User: A tyrosine on a strand stands out at this site, on a ubiquitin-like domain-containing protein from Biomphalaria. What makes a 78-residue helical minibinder suit the surface around it?

Target: MTQEKEVMDDYDSASNYHEVPGYVPVELILQHSQNGTYSIVRVEFPLTTKVSILKQDMEKRLKIPPERQEWFYKGVVMQPYDTMLHRRVKVDDKIVVKEITATGH

Starting binder: MSEEERKAKEIYERLKNDPEFRALVNRILKVGFGEFYMALSREEKFALAKKVGIEAKSEEEVADGLMDIMKFAIKDRQ

Reply: That tyrosine is the target's Y38, and its site combines hydrophobic I40, F72 and V96 with charged E27, K74, K94 and K98. All structures and outcomes here are computed, with no assay behind them. Each step is compared with the parent, the best design so far.

User: Binder M67 rests against target K94 and V96. Is M67W predicted to bind more poorly than the parent?

Reply: Yes, much more poorly, and it has no reliable placement. A rigid indole probably cannot fit where flexible methionine does.

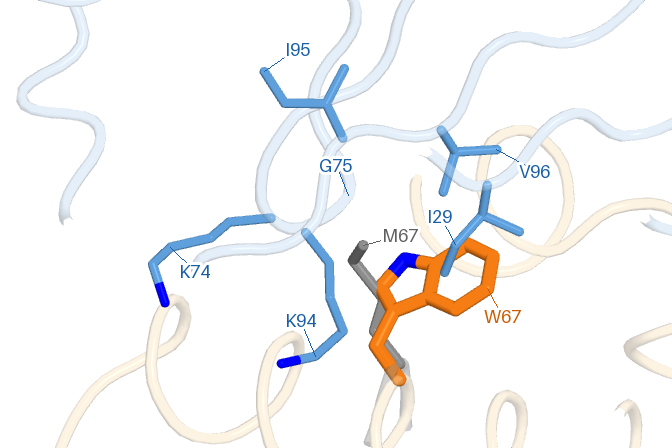
M67W near target K94 and V96, with the old side chain gray, the new one orange and target residues blue. Each close-up shows one of several predicted models, with close polar atoms joined by dashes; the text goes by what most predictions agree on, which may be fewer bonds.

User: Binder D68 forms a salt bridge with target K94. What happens to predicted binding with D68N?

Reply: It weakens, and the binding position becomes uncertain. Asparagine is similar in size but neutral, suggesting that the charge matters.

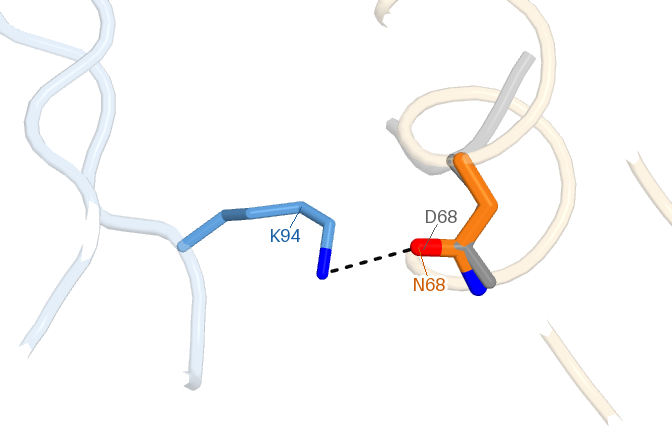
D68N beside target K94.

User: Binder K71 lies against target K94 and E27, forming a salt bridge with the latter. How should K71I rank in predicted binding?

Reply: Below the parent, without a dependable pose. Isoleucine offers hydrocarbon but no charge, so losing the E27 pairing is a likely cause.

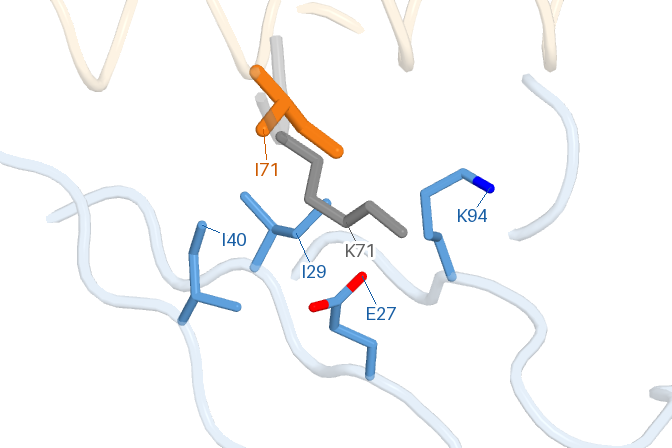
K71I near target E27, I29, I40 and K94.

User: Binder K75 touches target I40. True or false: K75R changes predicted binding very little.

Reply: True. Arginine makes a salt bridge with target E27 instead of touching I40, perhaps an even trade. The parent keeps lysine.

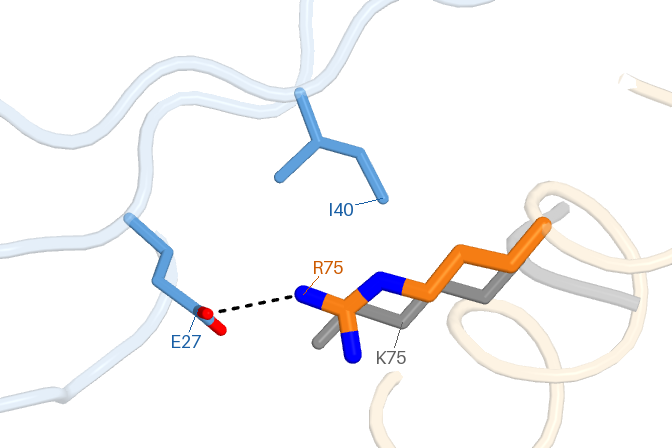
K75R with target E27 and I40.

User: Next come F33W, E60Q, A63E and D68Y. Binder F33 grazes target Q31, Y38 and G75, while E60 and A63 touch target K74, and D68 pairs with K94. Is this predicted to be a poorer binder?

Reply: Yes, by a wide margin, with no clear docking. Losing D68's charge may contribute, but the four effects cannot be separated.

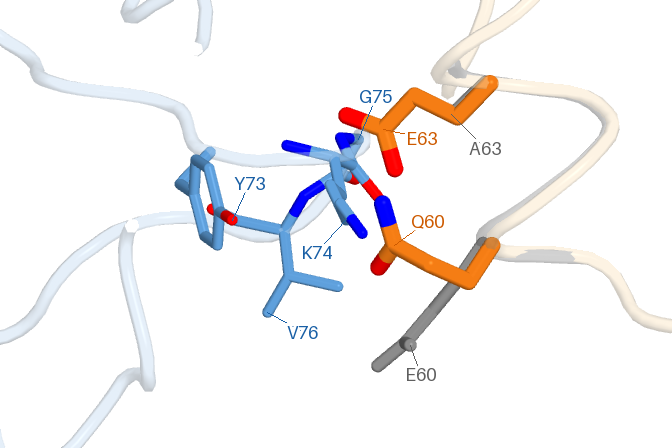
A63E and E60Q, overlaid on the parent's pose, near target K74 and G75.

User: What happens to predicted binding with E35I, E60M, D64N and Q78L? Binder E35 and D64 pair with target K98 and K94, E60 touches K74, and Q78 hydrogen-bonds to Y38's backbone.

Reply: It drops sharply, and no pose is trustworthy. Removing three acids facing lysines plausibly costs electrostatic attraction.

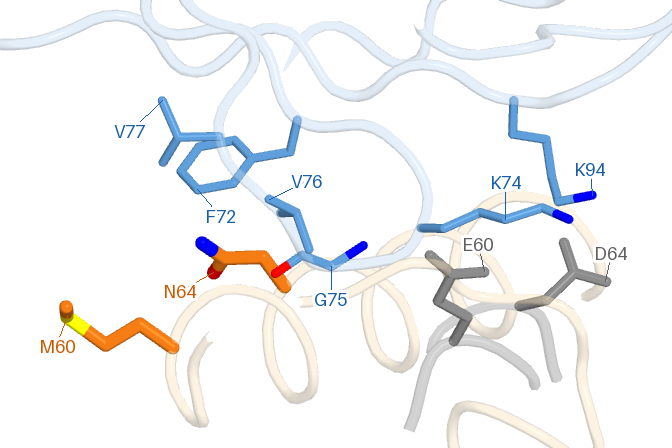
E60M and D64N, overlaid on the parent's pose, near target K74 and K94.

User: Back at binder D68, the partner of target K94, where does D68E rank in predicted binding?

Reply: Below the parent, with its placement unresolved. Glutamate keeps the charge but is longer. Together with D68N, this suggests that both charge and reach matter.

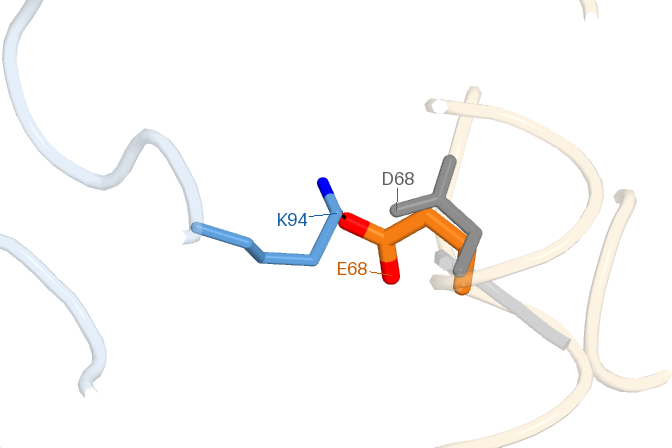
D68E beside target K94.

User: Take F33M, E60V, D68N and Q78M, at binder positions contacting target G75, K74, K94 and Y38, respectively. True or false: predicted binding changes very little.

Reply: False; it deteriorates greatly, leaving no convincing pose. D68N is unfavorable alone, and the others apparently add to the loss.

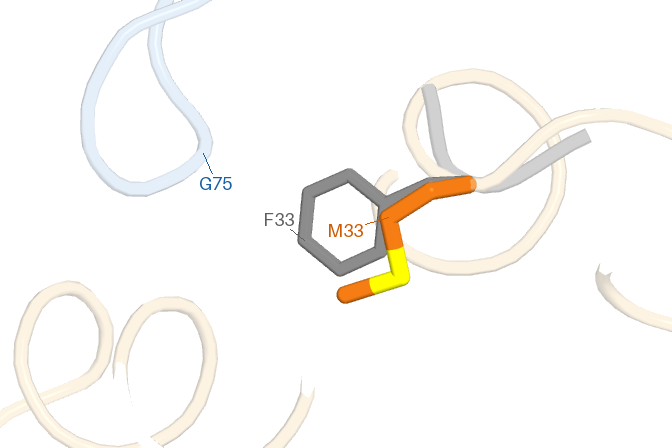
F33M, overlaid on the parent's pose, near target G75.

User: Binder E60 leans on target K74. Is E60L alone expected to be a poorer binder?

Reply: Yes, far poorer, and it cannot be placed reliably. Leucine could still touch the lysine's chain, so the acid may matter even without a modelled salt bridge.

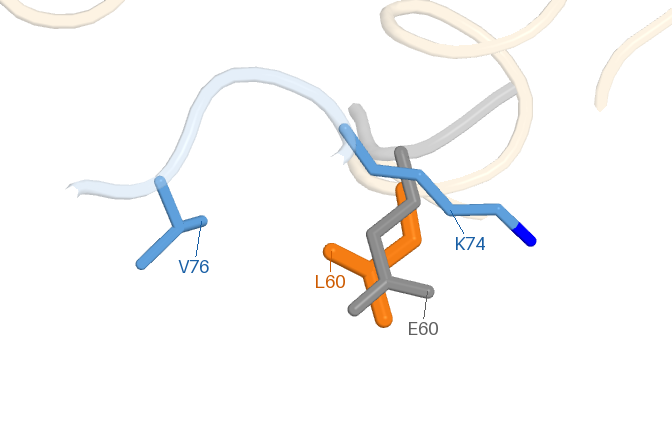
E60L near target K74 and V76.

User: And what happens to predicted binding with E60R, at that same contact with target K74?

Reply: It falls steeply, again with uncertain docking. Arginine may repel K74, but since neutral leucine also fares badly, the missing negative charge is the simpler explanation.

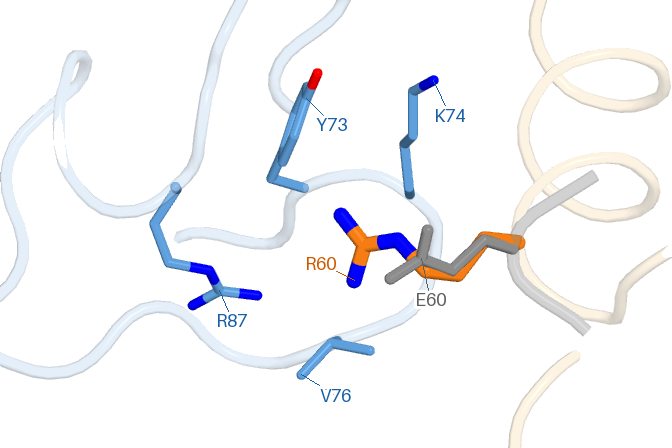
E60R near target K74 and R87.

User: Now D64K, M70W, K71L and Q78R. Binder D64 and K71 pair with target K94 and E27, Q78 bonds to Y38's backbone, and M70 has no consistent contact. How does this rank in predicted binding?

Reply: Below the parent, with no settled pose. Both salt bridges lose their binder partner, a plausible cause, though no mutation is isolated.

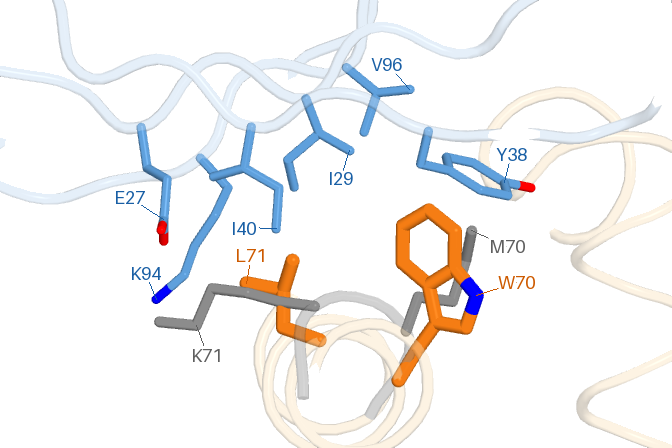
K71L and M70W near target E27, Y38 and K94.

User: Consider N26D, I28L, G34I and M38Q. Binder N26 makes no lasting contact, I28 brushes target Y38, G34 brushes F72, and M38 rests on F72. True or false: predicted binding changes very little.

Reply: False; it improves greatly, and all four carry into the new parent. Binder I34 sits against target F72 and V96, while Q38 only skims F72 and G75. Binder D26 and L28 engage no more than their predecessors. Binder E35 and the backbone of F33 gain hydrogen bonds to target Q31, although binder E4 approaches the like-charged E27. Covering the hydrophobic patch with isoleucine may drive the gain, but the credit belongs to the set.

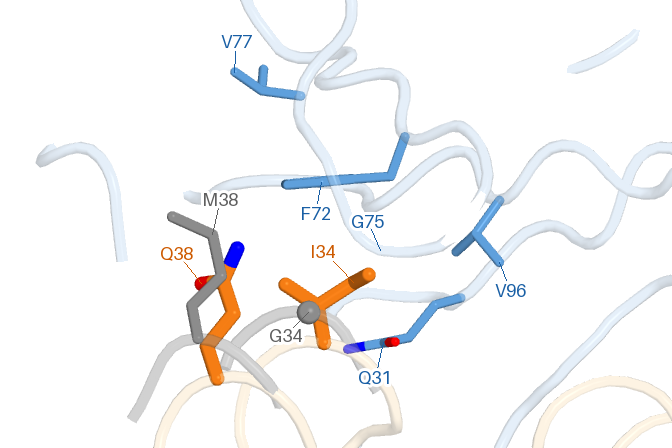
G34I and M38Q near target Q31, F72, G75 and V96.

User: Binder A63 touches target K74. Is A63G predicted to bind more poorly than this parent?

Reply: Yes, much more poorly. Glycine loses the contact, binder D64 switches from target K94 to K74, and binder M67 leaves V96. The methyl probably helps seat this helix, which glycine may also destabilize.

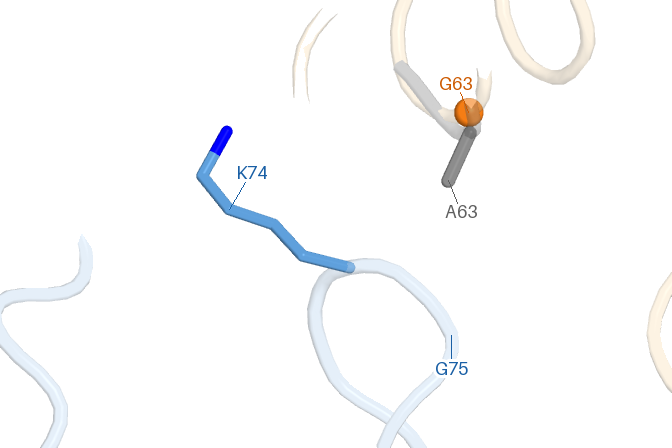
A63G beside target K74 and G75.

User: Binder L29 lies against target Y38 and hydrogen-bonds to it through its backbone. What happens to predicted binding with L29F?

Reply: It improves, so F29 joins the parent. The ring contacts target G36 and Y38, and its backbone bonds to G36's. The backbones of binder L28 and F33 now bond to Y38, while binder M70 leaves target I29. The flat ring probably fits well against glycine and tyrosine, positioning the neighboring backbone.

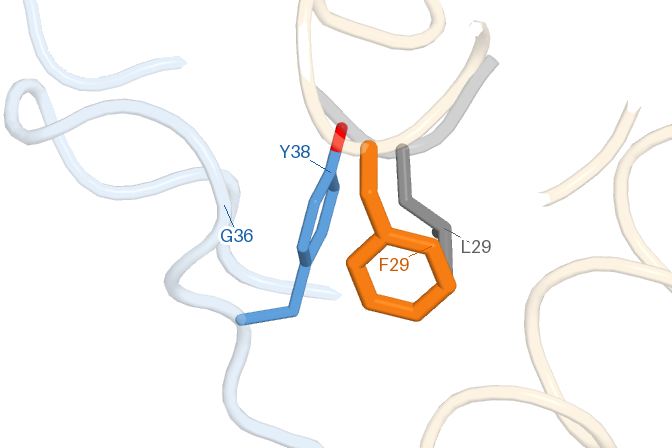
L29F with target G36 and Y38.

User: Next are L28Y, F29Y, Y37F and I74F. Binder L28 bonds to target Y38, F29 covers G36 and Y38, Y37 touches G75, and I74 touches Y38 and I40. Where does this rank in predicted binding?

Reply: Far below the parent. Binder Y28 loses the hydrogen bond, Y29 loses target G36, F37 loses G75, and F74 loses I40. These aromatic replacements seem to fit less closely, though none can be singled out.

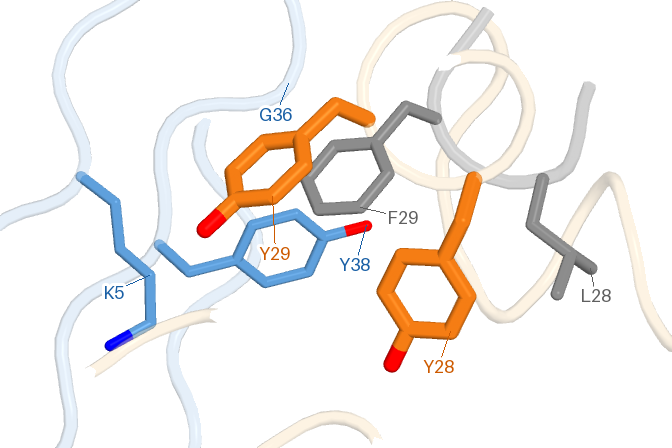
F29Y and L28Y near target G36 and Y38.

User: Binder Y37 rests on target G75. True or false: Y37E changes predicted binding very little.

Reply: False; it deteriorates greatly. Glutamate hardly reaches G75, and binder A63 loses target K74. Despite the nearby lysine, this spot seems to favor tyrosine's broad ring over another acid.

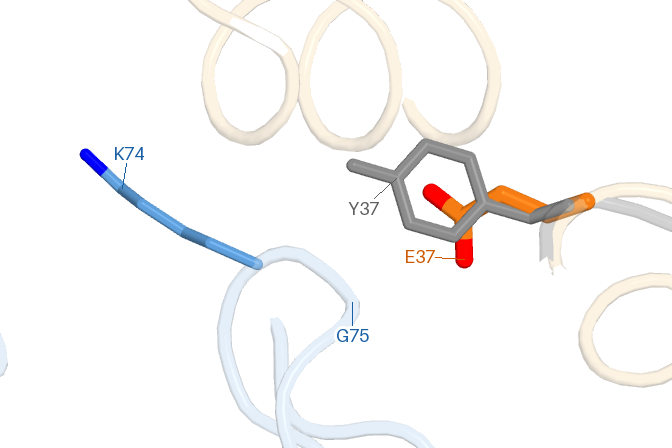
Y37E beside target K74 and G75.

User: Take L28I, F33L, I34G and A47E. Binder L28 bonds to target Y38, F33 to Y38 and Q31, and I34 to Q31 while covering F72 and V96. Binder A47 has no regular contact. Is this predicted to be a poorer binder?

Reply: Yes, far poorer. Binder G34 leaves the hydrophobic patch, I28 loses its hydrogen bond, L33 keeps its bond to target Y38 but not Q31, and E47 stays uninvolved. This fits an important role for I34 without isolating it.

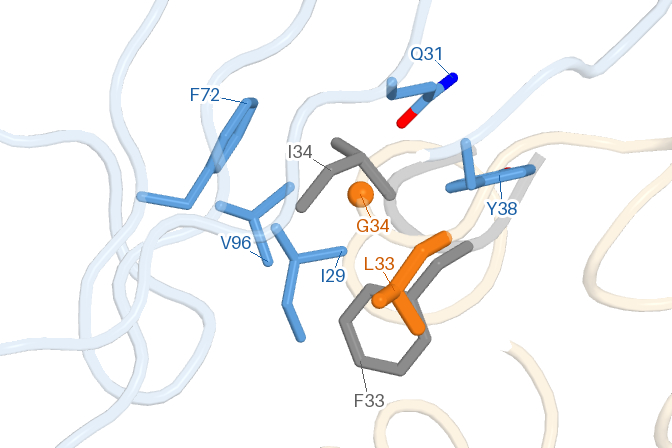
F33L and I34G near target Q31, Y38, F72 and V96.

User: What happens to predicted binding with I34Y alone, replacing that contact with target Q31, F72 and V96?

Reply: It weakens greatly. Tyrosine keeps F72 but loses V96 and the Q31 bond, and binder F29 comes away from target G36. The ring is probably too bulky, shifting the binder.

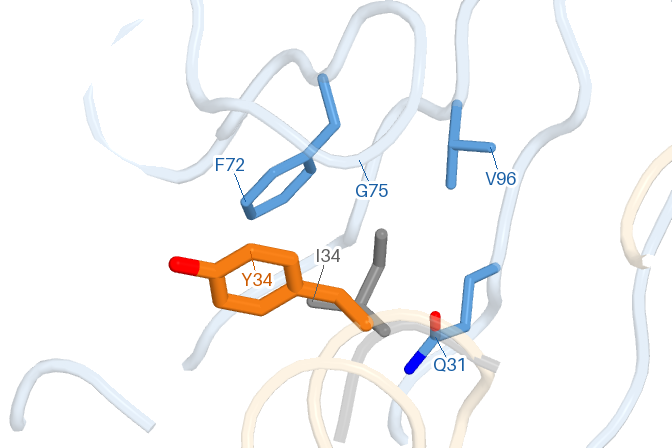
I34Y near target Q31, F72 and V96.

User: How does the combination of I34F, E35Q, E60K and D64W rank in predicted binding? Binder I34 covers target F72 and V96, E35 engages Q31 and K98, E60 touches K74, and D64 pairs with K94.

Reply: Far below the parent, with no credible pose. Another ring at 34 and the removal of three acids could each contribute.

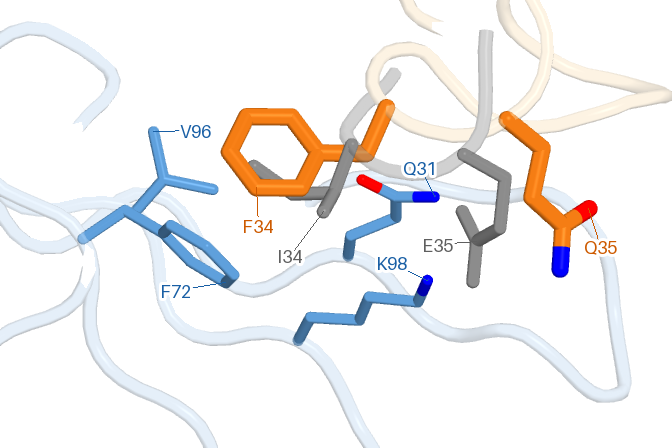
I34F and E35Q near target Q31, F72, V96 and K98.

User: Which design comes out best overall?

Reply: The one carrying N26D, I28L, L29F, G34I and M38Q. It is predicted to bind far better than the start, with a confidently modelled interface.

Final binder: MSEEERKAKEIYERLKNDPEFRALVDRLFKVGFIEFYQALSREEKFALAKKVGIEAKSEEEVADGLMDIMKFAIKDRQ

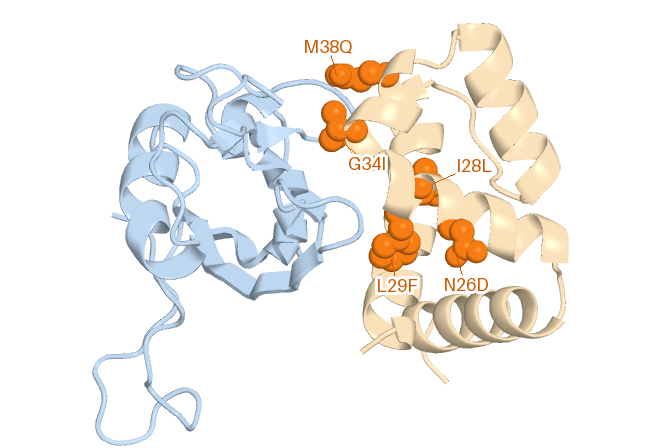
The final complex, with the target pale blue, the binder pale orange and side chains differing from the start as orange spheres.

User: So what does this target want from a binder?

Reply: The predictions favor closely fitted hydrophobic side chains: binder F29 against target G36 and Y38, I34 on F72 and V96, Y37 over G75, small A63 against K74, and flexible M67 by K94 and V96. Binder M70 and I74 add contact with target Y38, and backbone hydrogen bonds tie binder positions 28 to 34 to target Q31, N35, G36 and Y38.

Around these, they favor complementary charges: binder E60 near target K74, D64 and D68 at K94, and K71 at E27. Binder E35 pairs with target K98, though it and D64 are only changed in combinations. Binder position 75 accepts lysine or arginine.

They argue against large rings at binder positions 34 and 67, glycine at 63, glutamate at 37 or 68, and removing the charges at 60, 68 or 71.